Mutations in a minibinder against the mannose-specific PTS IIB component

The target is the mannose-specific IIB component of the PTS system from Bacilli.

Target sequence: MIKVIRVDHRLLHGQVIFSWTKFANIERVIVIDTATANDDFKKMSLKLAKPEDVRLNVFSVDKAISKIDQIKALKDNIMLLFANVTELSKFIDAYGPVEEINYGLVPSKPDAKRFSNAIYLTPDEVMLTKKMCDQGIKISMQQVPSANKEFLNNLI

Starting binder sequence: DSESKFMTIEELIRFLRLILEIMKKRISKKKRKKIKSFVKKIYKKFLSQKDYFSEEQQREFEKLLRYVMEKLKEMEEENQ

Predicted structure:
């Protein structure tokens, strides 16, 4: 069952991800990131970064879309983990509406507006986020599970 | 692609720093062996492109690589 859907530019790197995997009793992380799926060095670094008791899949967004039925059939406690809003939006378009998505880290970049210390969105990323909000999806900004949720739905 | 993609010295150094971050936590013997294998691949990639890097860049990379190898050795001794 999917327990967490998160956008985090660092993917599995850093200590924050361990807070999320413990909090949701995650048994499997599915990283959905096309650049990572096509880069042997990035894939190997993620295999090393993951918690030892957590299974890891790394898919391109297109491969993840092709496997939606298999993902839905998994009994594991699953985290879906995206590096960026664009590939998240593409996956959600195919997967269908979900209850909540967590924006953990979307870094500053040209033309991005600041929504929190950790979340910066370009105009295109705002449009994609609005589309998901319009589908009834709650988009939270929450770096660690113990932090208060702030919803982008109220700010867009 | 899947073939010989050029990696900048900054990218190679970044992977070594990611390994150091991973090693801040206690890691199993199995994971230490995988880290050693990955460090060897990073070093092989550096060597294959060494002529594209300045002497200062080479020294910076080699200094960091040595530090990573020392940390791996310390972890092996702690588990004996």
């Amino acid at each position: 069952m999917i327990k967490v859907i998160r956008v985090d530019h660092r993917l599995l790197h850093g200590q924050v991800i361990f807070s999320w995997t413990k909090f949701a009793n995650i048994e499997r992380v599915i990283v959905i990131d096309t650049a990572t799926a096509n880069d042997d060095f990035k894939k190997m670094s993620l295999k090393l970064a993951k918690p030892e008791d957590v299974r890891l899949n790394v898919f391109s967004v297109d491969k993840a879309i092709s496997k939606i039925d298999q993902i839905k059939a998994l009994k594991d406690n699953i985290m879906l983990l995206f590096a960026n809003v664009t590939e998240l939006s593409k996956f959600i378009d195919a997967y269908g509406p979900v209850e909540e998505i967590n924006y953990g880290l979307v870094p500053s970049k040209p033309d991005a507006k600041r929504f929190s210390n950790a979340i910066y969105l370009t105009p295109d990323e705002v449009m994609l986020t609005k589309k998901m909000c319009d589908q009834g999806i709650k988009i939270s900004m929450q770096q660690v599970p113990s932090a208060n949720k702030e919803f982008l739905n109220n700010l867009i | 692609d899947s073939e010989s993609k050029f990696m900048t010295i900054e990218e190679l150094i970044r992977f070594l720093r990611l390994i150091l971050e991973i090693m801040k936590k206690r890691i199993s013997k199995k994971k230490r062996k995988k880290i050693k294998s990955f460090v060897k691949k990073i070093y092989k990639k550096f060597l294959s492109q060494k002529d594209y890097f300045s002497e200062e860049q080479q020294r910076e990379f080699e200094k960091l690589l040595r530090y990573v190898m020392e940390k791996l050795k310390e972890m092996e001794e702690e588990n004996q």

All structures and effects on binding come from computation, not experiment.

Step 1 mutates binder phenylalanine 15 to alanine and lysine 41 to glutamine. Phe15, in helix 1, rests on target Phe41, Lys42 and Ser45, and Lys41, in helix 2, on target Met44. Against the reference, initially the starting design, the pair likely loses heavily on predicted binding. No reliable bound structure emerges. Removing the aromatic ring may leave a gap, but the two effects cannot be separated.

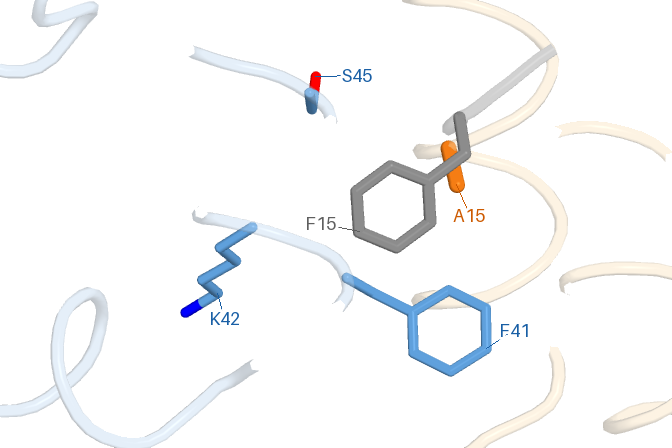
Phenylalanine 15 (gray) to alanine (orange), with target Phe41, Lys42 and Ser45 (blue). These views use one predicted model apiece and draw its polar contacts as dashes; some don't hold up in repeat predictions, and the text doesn't count them.

Step 2 mutates binder methionine 7, a loop residue touching target Phe41, to isoleucine. The model suggests this may render the binder far less potent than the reference. Its placement on the target becomes uncertain. Branched isoleucine perhaps fits less easily than flexible methionine.

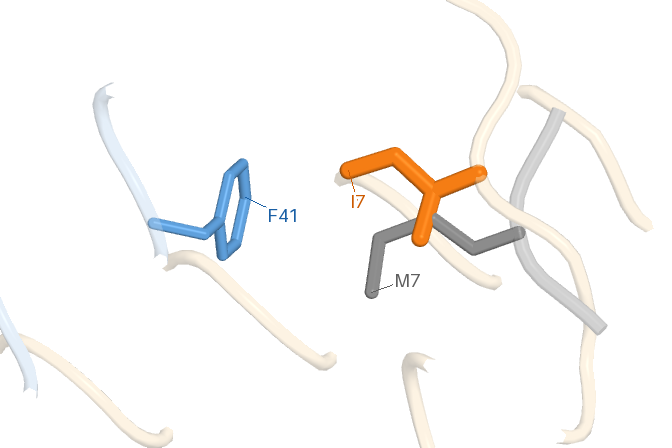
Methionine 7 to isoleucine, with target Phe41.

Step 3 mutates binder lysine 34, which grazes target Leu48 from helix 2, to leucine. The variant is predicted to perform better than the reference and replaces it. Leu34 lies against target Lys47 and Leu48, and binder Lys41 reaches target Phe41. The added nonpolar packing apparently outweighs losses elsewhere, including a salt bridge from binder Glu21 to target Arg10.

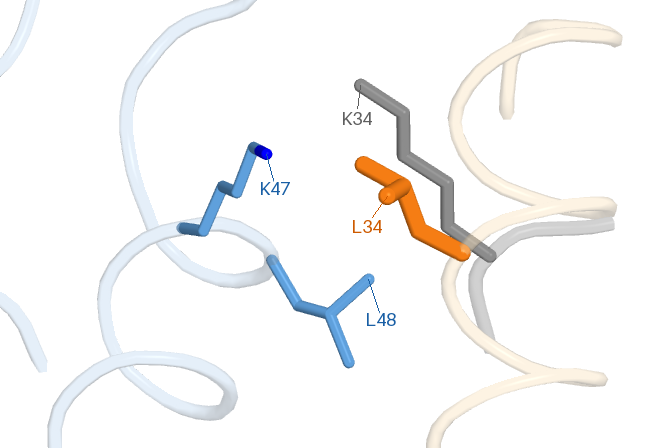
Lysine 34 to leucine, with target Lys47 and Leu48.

Step 4 mutates binder lysine 41, now touching target Phe41 and Met44, to arginine. Incorporating it is expected to reduce affinity, so lysine stays. Arg41 keeps the contact with target Phe41 and forms a salt bridge with target Asp40, but leaves target Met44. That packing may be worth more than the new charge pair.

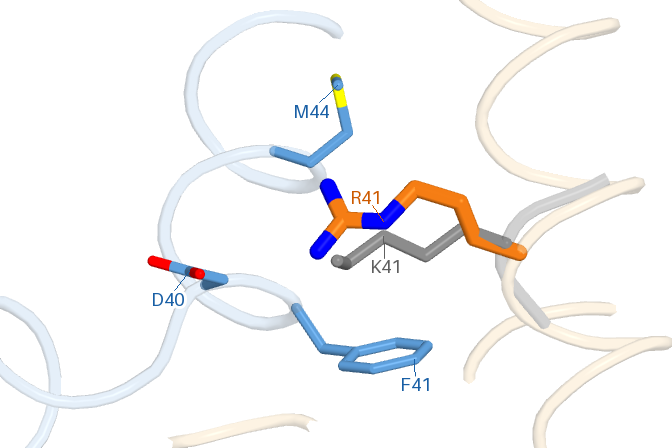
Lysine 41 to arginine, with target Asp40, Phe41 and Met44.

For step 5, consider binder leucine 18 to phenylalanine, at a helix 1 position that only brushes target His13. It improves modelled binding and is carried forward. The new ring contacts target His13, Ser45, Leu48 and Ala49, probably filling space that leucine leaves open. Binder Lys41 also gains a salt bridge to target Asp40, while binder Ile22 and Leu34 lose some packing.

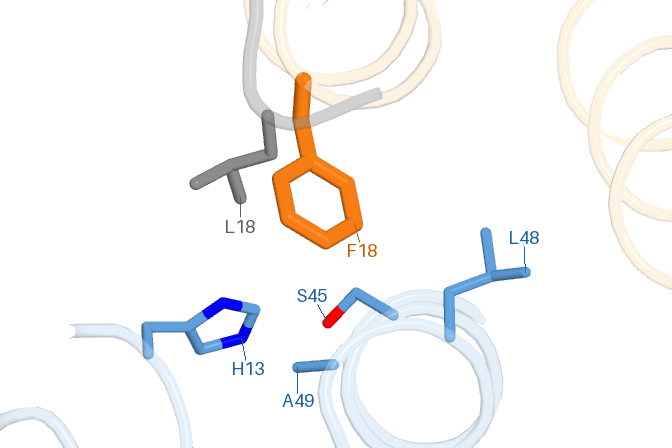
Leucine 18 to phenylalanine, with target His13, Ser45, Leu48 and Ala49.

Step 6 mutates serine 2 to asparagine and serine 4 to glycine in the binder's N-terminal loop, where neither serine consistently meets the target. Against the reference, the pair likely loses on computed binding and is dropped. Asn2 just reaches target Asp40, and Gly4 makes no lasting contact. Glycine might loosen the loop, but the contacts do not explain the loss.

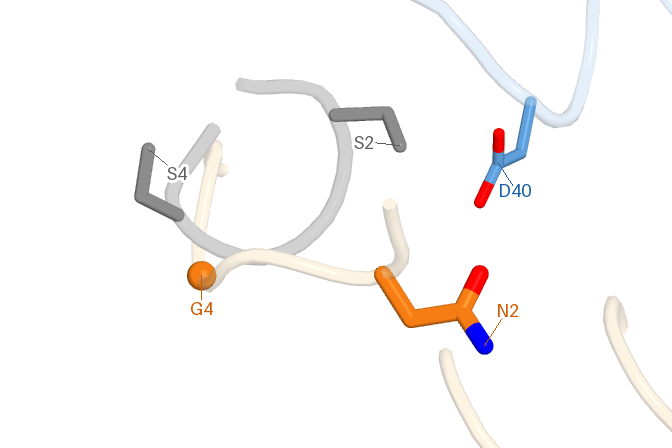
Serine 2 to asparagine and serine 4 to glycine, with target Asp40 and the old binder overlaid on the new pose.

Step 7 mutates binder phenylalanine 15, which lies on target Phe41 and Ser45, to isoleucine. This is predicted to render the binder much less potent than the reference. Ile15 retains only a faint contact with target Phe41, suggesting that hydrophobicity is not enough without the ring's reach and flat face.

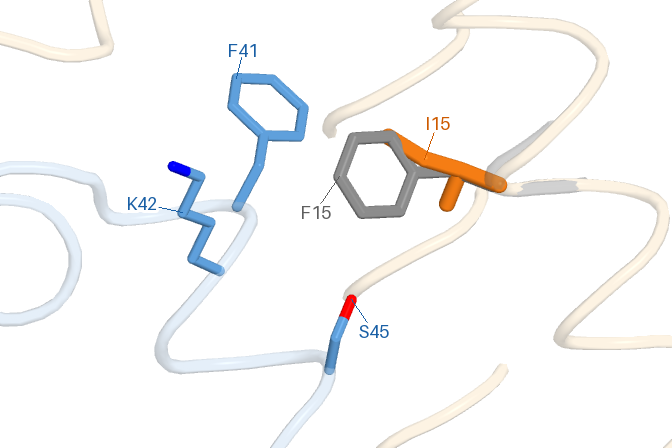
Phenylalanine 15 to isoleucine, with target Phe41, Lys42 and Ser45.

Step 8 mutates binder lysine 31 to glutamate. This helix 2 lysine hydrogen-bonds to the backbone of target Leu48 and Lys50 and pairs with target Glu52. In the model, the variant performs far worse than the reference. Glu31 merely skims target Leu48, and binder Ser28 loses its hydrogen bond to target Glu52. A carboxylate cannot donate hydrogen bonds to backbone carbonyls and probably repels the target's glutamate.

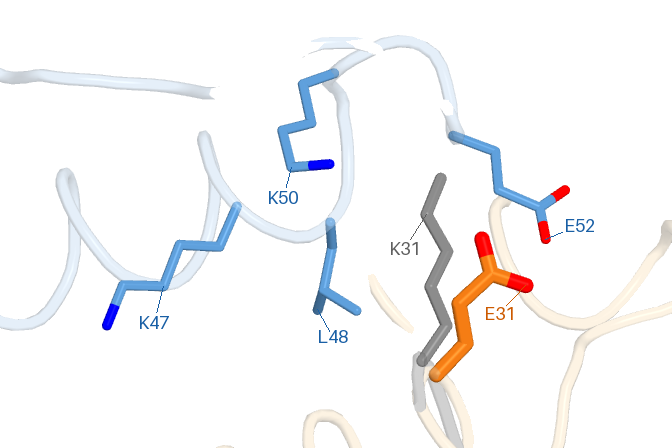
Lysine 31 to glutamate, with target Lys47, Leu48, Lys50 and Glu52.

Step 9 mutates binder serine 2, which has no stable target partner, to lysine. Incorporating it is not expected to alter affinity appreciably, and the reference stands. Lys2 finds no partner either, so its charge presumably stays in solvent.

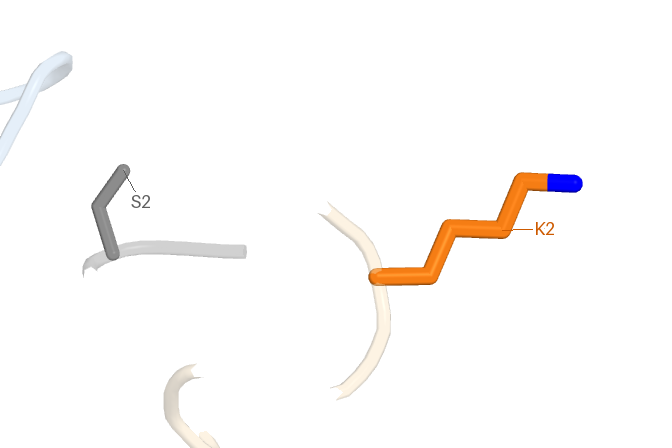
Serine 2 to lysine, with the old binder overlaid on the new pose and no target residue near enough to draw.

For step 10, consider binder lysine 41 to leucine. The lysine lies along target Phe41 and Met44 and forms a salt bridge with target Asp40. The mutation worsens predicted binding relative to the reference. Leu41 still touches target Asp40 and Phe41 but loses the salt bridge and target Met44. Arginine also gives up that methionine contact, which supports its importance.

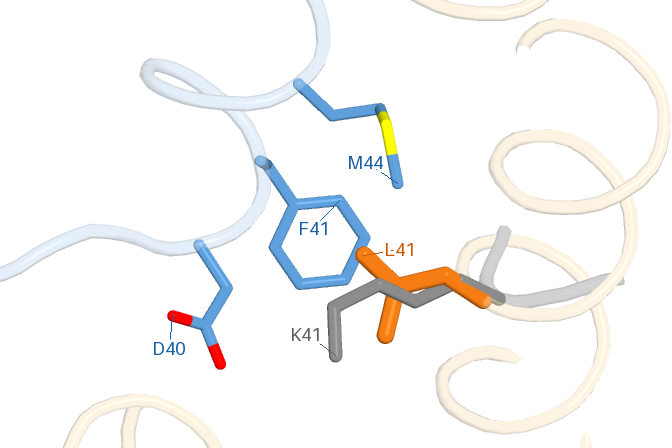
Lysine 41 to leucine, with target Asp40, Phe41 and Met44.

Step 11 mutates binder lysine 45, which leans on target Phe41 from helix 2, to tryptophan. Against the reference, it likely loses on modelled binding by a wide margin. The complex cannot be modelled with confidence. Either the bulky indole or the missing charge could be responsible.

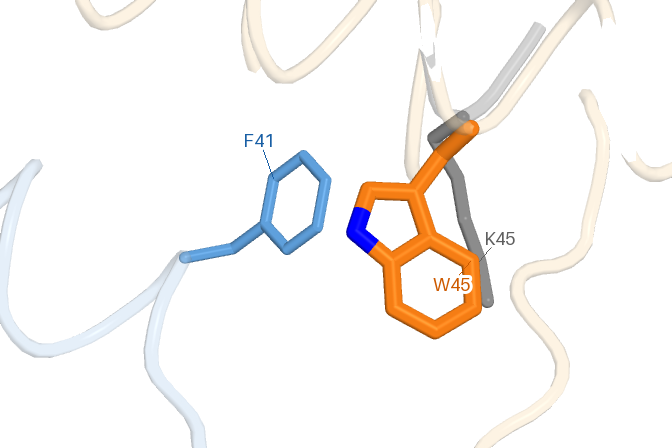
Lysine 45 to tryptophan, with target Phe41.

Step 12 mutates binder phenylalanine 18 to leucine and phenylalanine 38 to tyrosine. The former contacts target His13, Ser45, Leu48 and Ala49, and the latter, in helix 2, covers target Phe41, Met44, Ser45 and Leu48. By computation, the pair may render the binder far less potent than the reference. No dependable binding geometry results. The reversion undoes an earlier gain, and burying a hydroxyl may add a cost, though tyrosine is not tested alone.

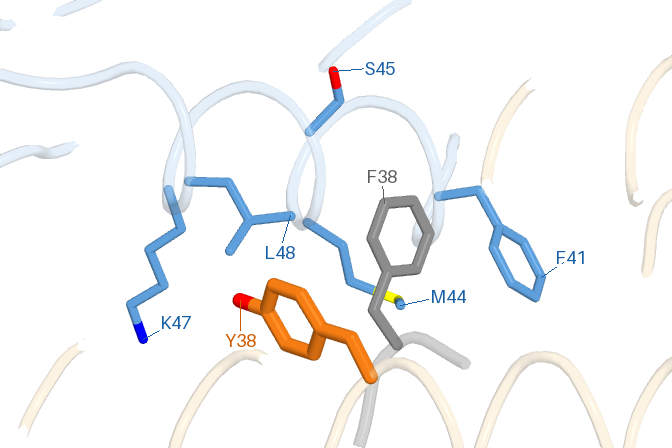
Phenylalanine 38 to tyrosine, with target Phe41, Met44, Ser45, Lys47 and Leu48.

Step 13 mutates binder phenylalanine 18, spanning target His13, Ser45, Leu48 and Ala49, to asparagine. The variant is predicted to perform much worse than the reference. Asn18 keeps only target His13, and binder Lys41 loses hold of target Asp40 and Met44. A small polar amide seems unable to cover this patch, despite extra packing by binder Phe15 and Ile22.

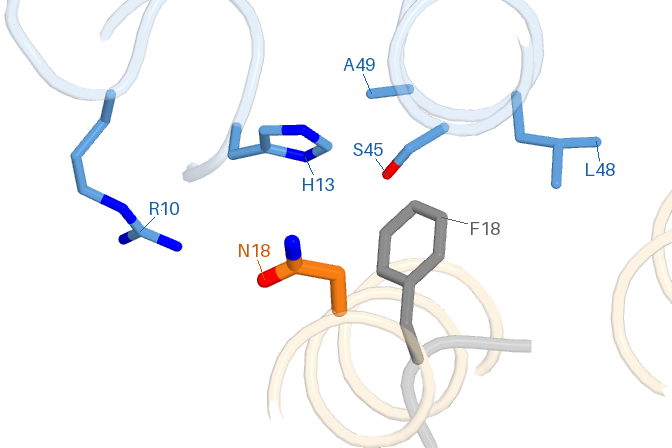
Phenylalanine 18 to asparagine, with target Arg10, His13, Ser45, Leu48 and Ala49.

Step 14 mutates binder lysine 45, in contact with target Phe41, to methionine. Incorporating it is expected to reduce affinity sharply relative to the reference. Met45 still touches target Phe41, so the contacts offer no explanation. Since tryptophan also fares badly, the positive charge may matter.

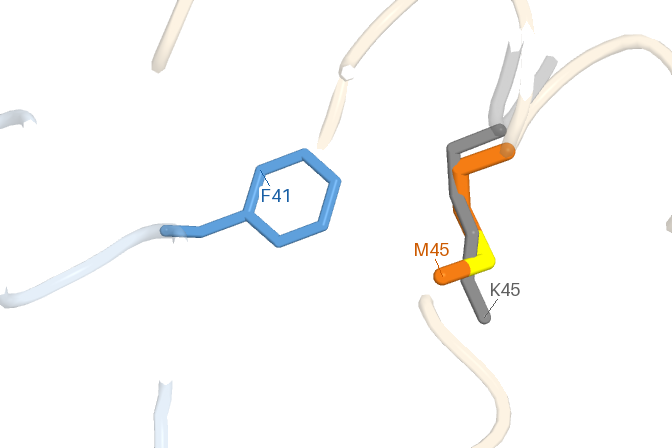
Lysine 45 to methionine, with target Phe41.

For step 15, consider binder aspartate 1 to serine with serine 2 to asparagine. Asp1 grazes target Asn38, while Ser2 has no regular contact. The pair improves computed binding and enters the reference. Ser1 stays free, Asn2 settles against target Asp39 and Asp40, and binder Ile22 regains target Leu48. Removing a negative charge may let the terminus approach these acidic residues. That would fit step 6, where Asn2 accompanies Asp1, but neither mutation is isolated.

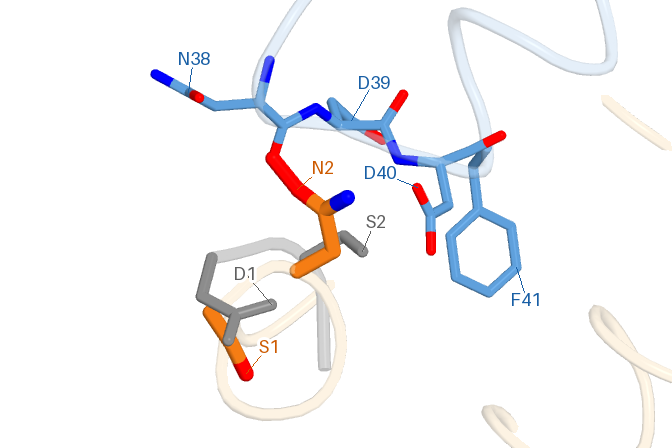
Aspartate 1 to serine and serine 2 to asparagine, with target Asn38, Asp39, Asp40 and Phe41.

Step 16 mutates binder serine 37, which lightly touches target Met44 from helix 2, to lysine. Against the reference, it likely ties on predicted binding and is not kept. Lys37 makes fuller contact with target Met44, but this seems to add little.

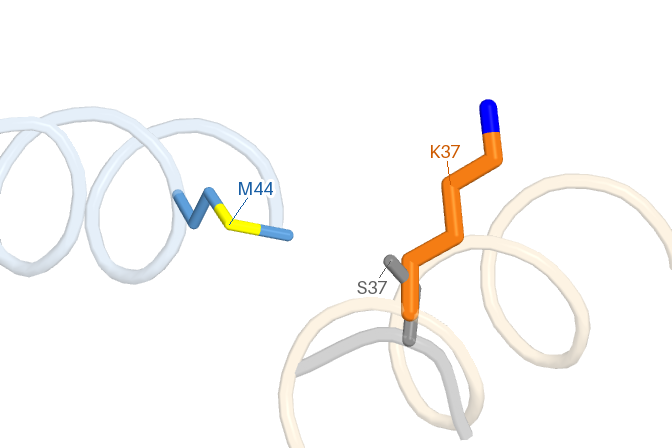
Serine 37 to lysine, with target Met44.

Step 17 mutates binder lysine 31 to arginine and tyrosine 67 to lysine. Lys31 engages target Leu48, Lys50 and Glu52, whereas Tyr67, in helix 3, has no persistent target contact. The model suggests the pair may render the binder less potent than the reference. Arg31 keeps the backbone hydrogen bonds but loses the salt bridge to target Glu52 and the packing against target Leu48. Its broader head group may fit less well, although an effect of position 67 cannot be excluded.

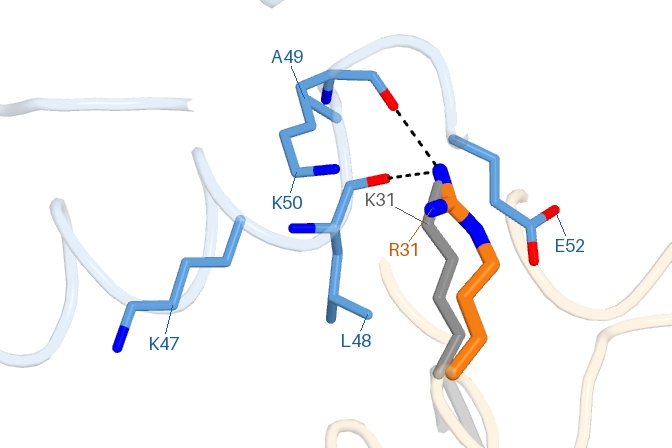
Lysine 31 to arginine, with target Lys47, Leu48, Ala49, Lys50 and Glu52.

Step 18 mutates binder methionine 7, still against target Phe41, to isoleucine in the updated reference. The variant is predicted to perform far worse. Ile7 keeps that contact, but binder Ile22 and Lys31 lose packing with target Leu48, and binder Lys41 loses its salt bridge. The branched side chain may shift how the whole binder sits.

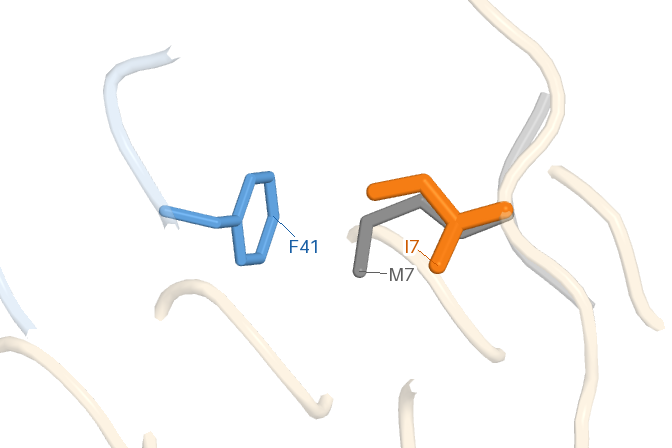
Methionine 7 to isoleucine, with target Phe41.

Step 19 mutates binder leucine 47, a helix 2 residue with no sustained target contact, to glutamate. Incorporating it is expected to leave affinity about the same, and the reference stands. Glu47 likewise stays off the target, which probably explains the tolerance.

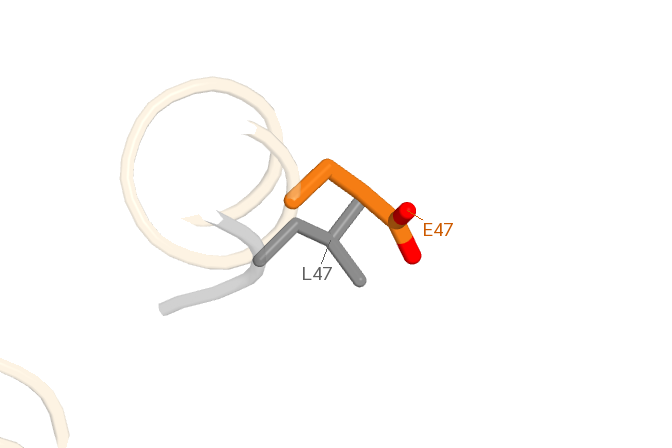
Leucine 47 to glutamate, with no target residue near enough to draw.

The best design combines aspartate 1 to serine, serine 2 to asparagine, leucine 18 to phenylalanine and lysine 34 to leucine. It is predicted to bind far better than the starting design, and its interface is modelled with confidence.

Final binder sequence: SNESKFMTIEELIRFLRFILEIMKKRISKKKRKLIKSFVKKIYKKFLSQKDYFSEEQQREFEKLLRYVMEKLKEMEEENQ

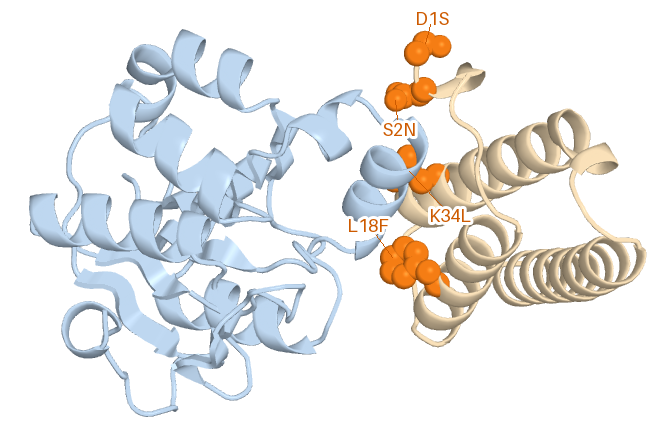
The final complex, with the target pale blue, the binder pale orange and side chains that differ from the start as orange spheres.

The predictions favor a binder that covers the target's helical face from Phe41 to Ala49 with aromatic and aliphatic side chains. On the binder, phenylalanine is preferred at 15 and 18, leucine at 34 and methionine over isoleucine at 7. Binder Phe38 sits centrally, supported by Ile22, Ile35 and Ile42, although none of these is tested individually.

Around this core, the predictions favor binder lysines at 31, for the target's backbone and Glu52, at 41, for target Asp40 and Met44, and at 45, beside target Phe41. Neutral Ser1 and Asn2 together suit the binder terminus near target Asp39 and Asp40. The changes to avoid are smaller or polar residues at binder positions 15 and 18, charge reversal at 31, uncharged replacements at 41 and 45, and arginine as a stand-in for lysine at 41 and possibly 31. Adding charge at positions that do not reach the target brings no predicted gain.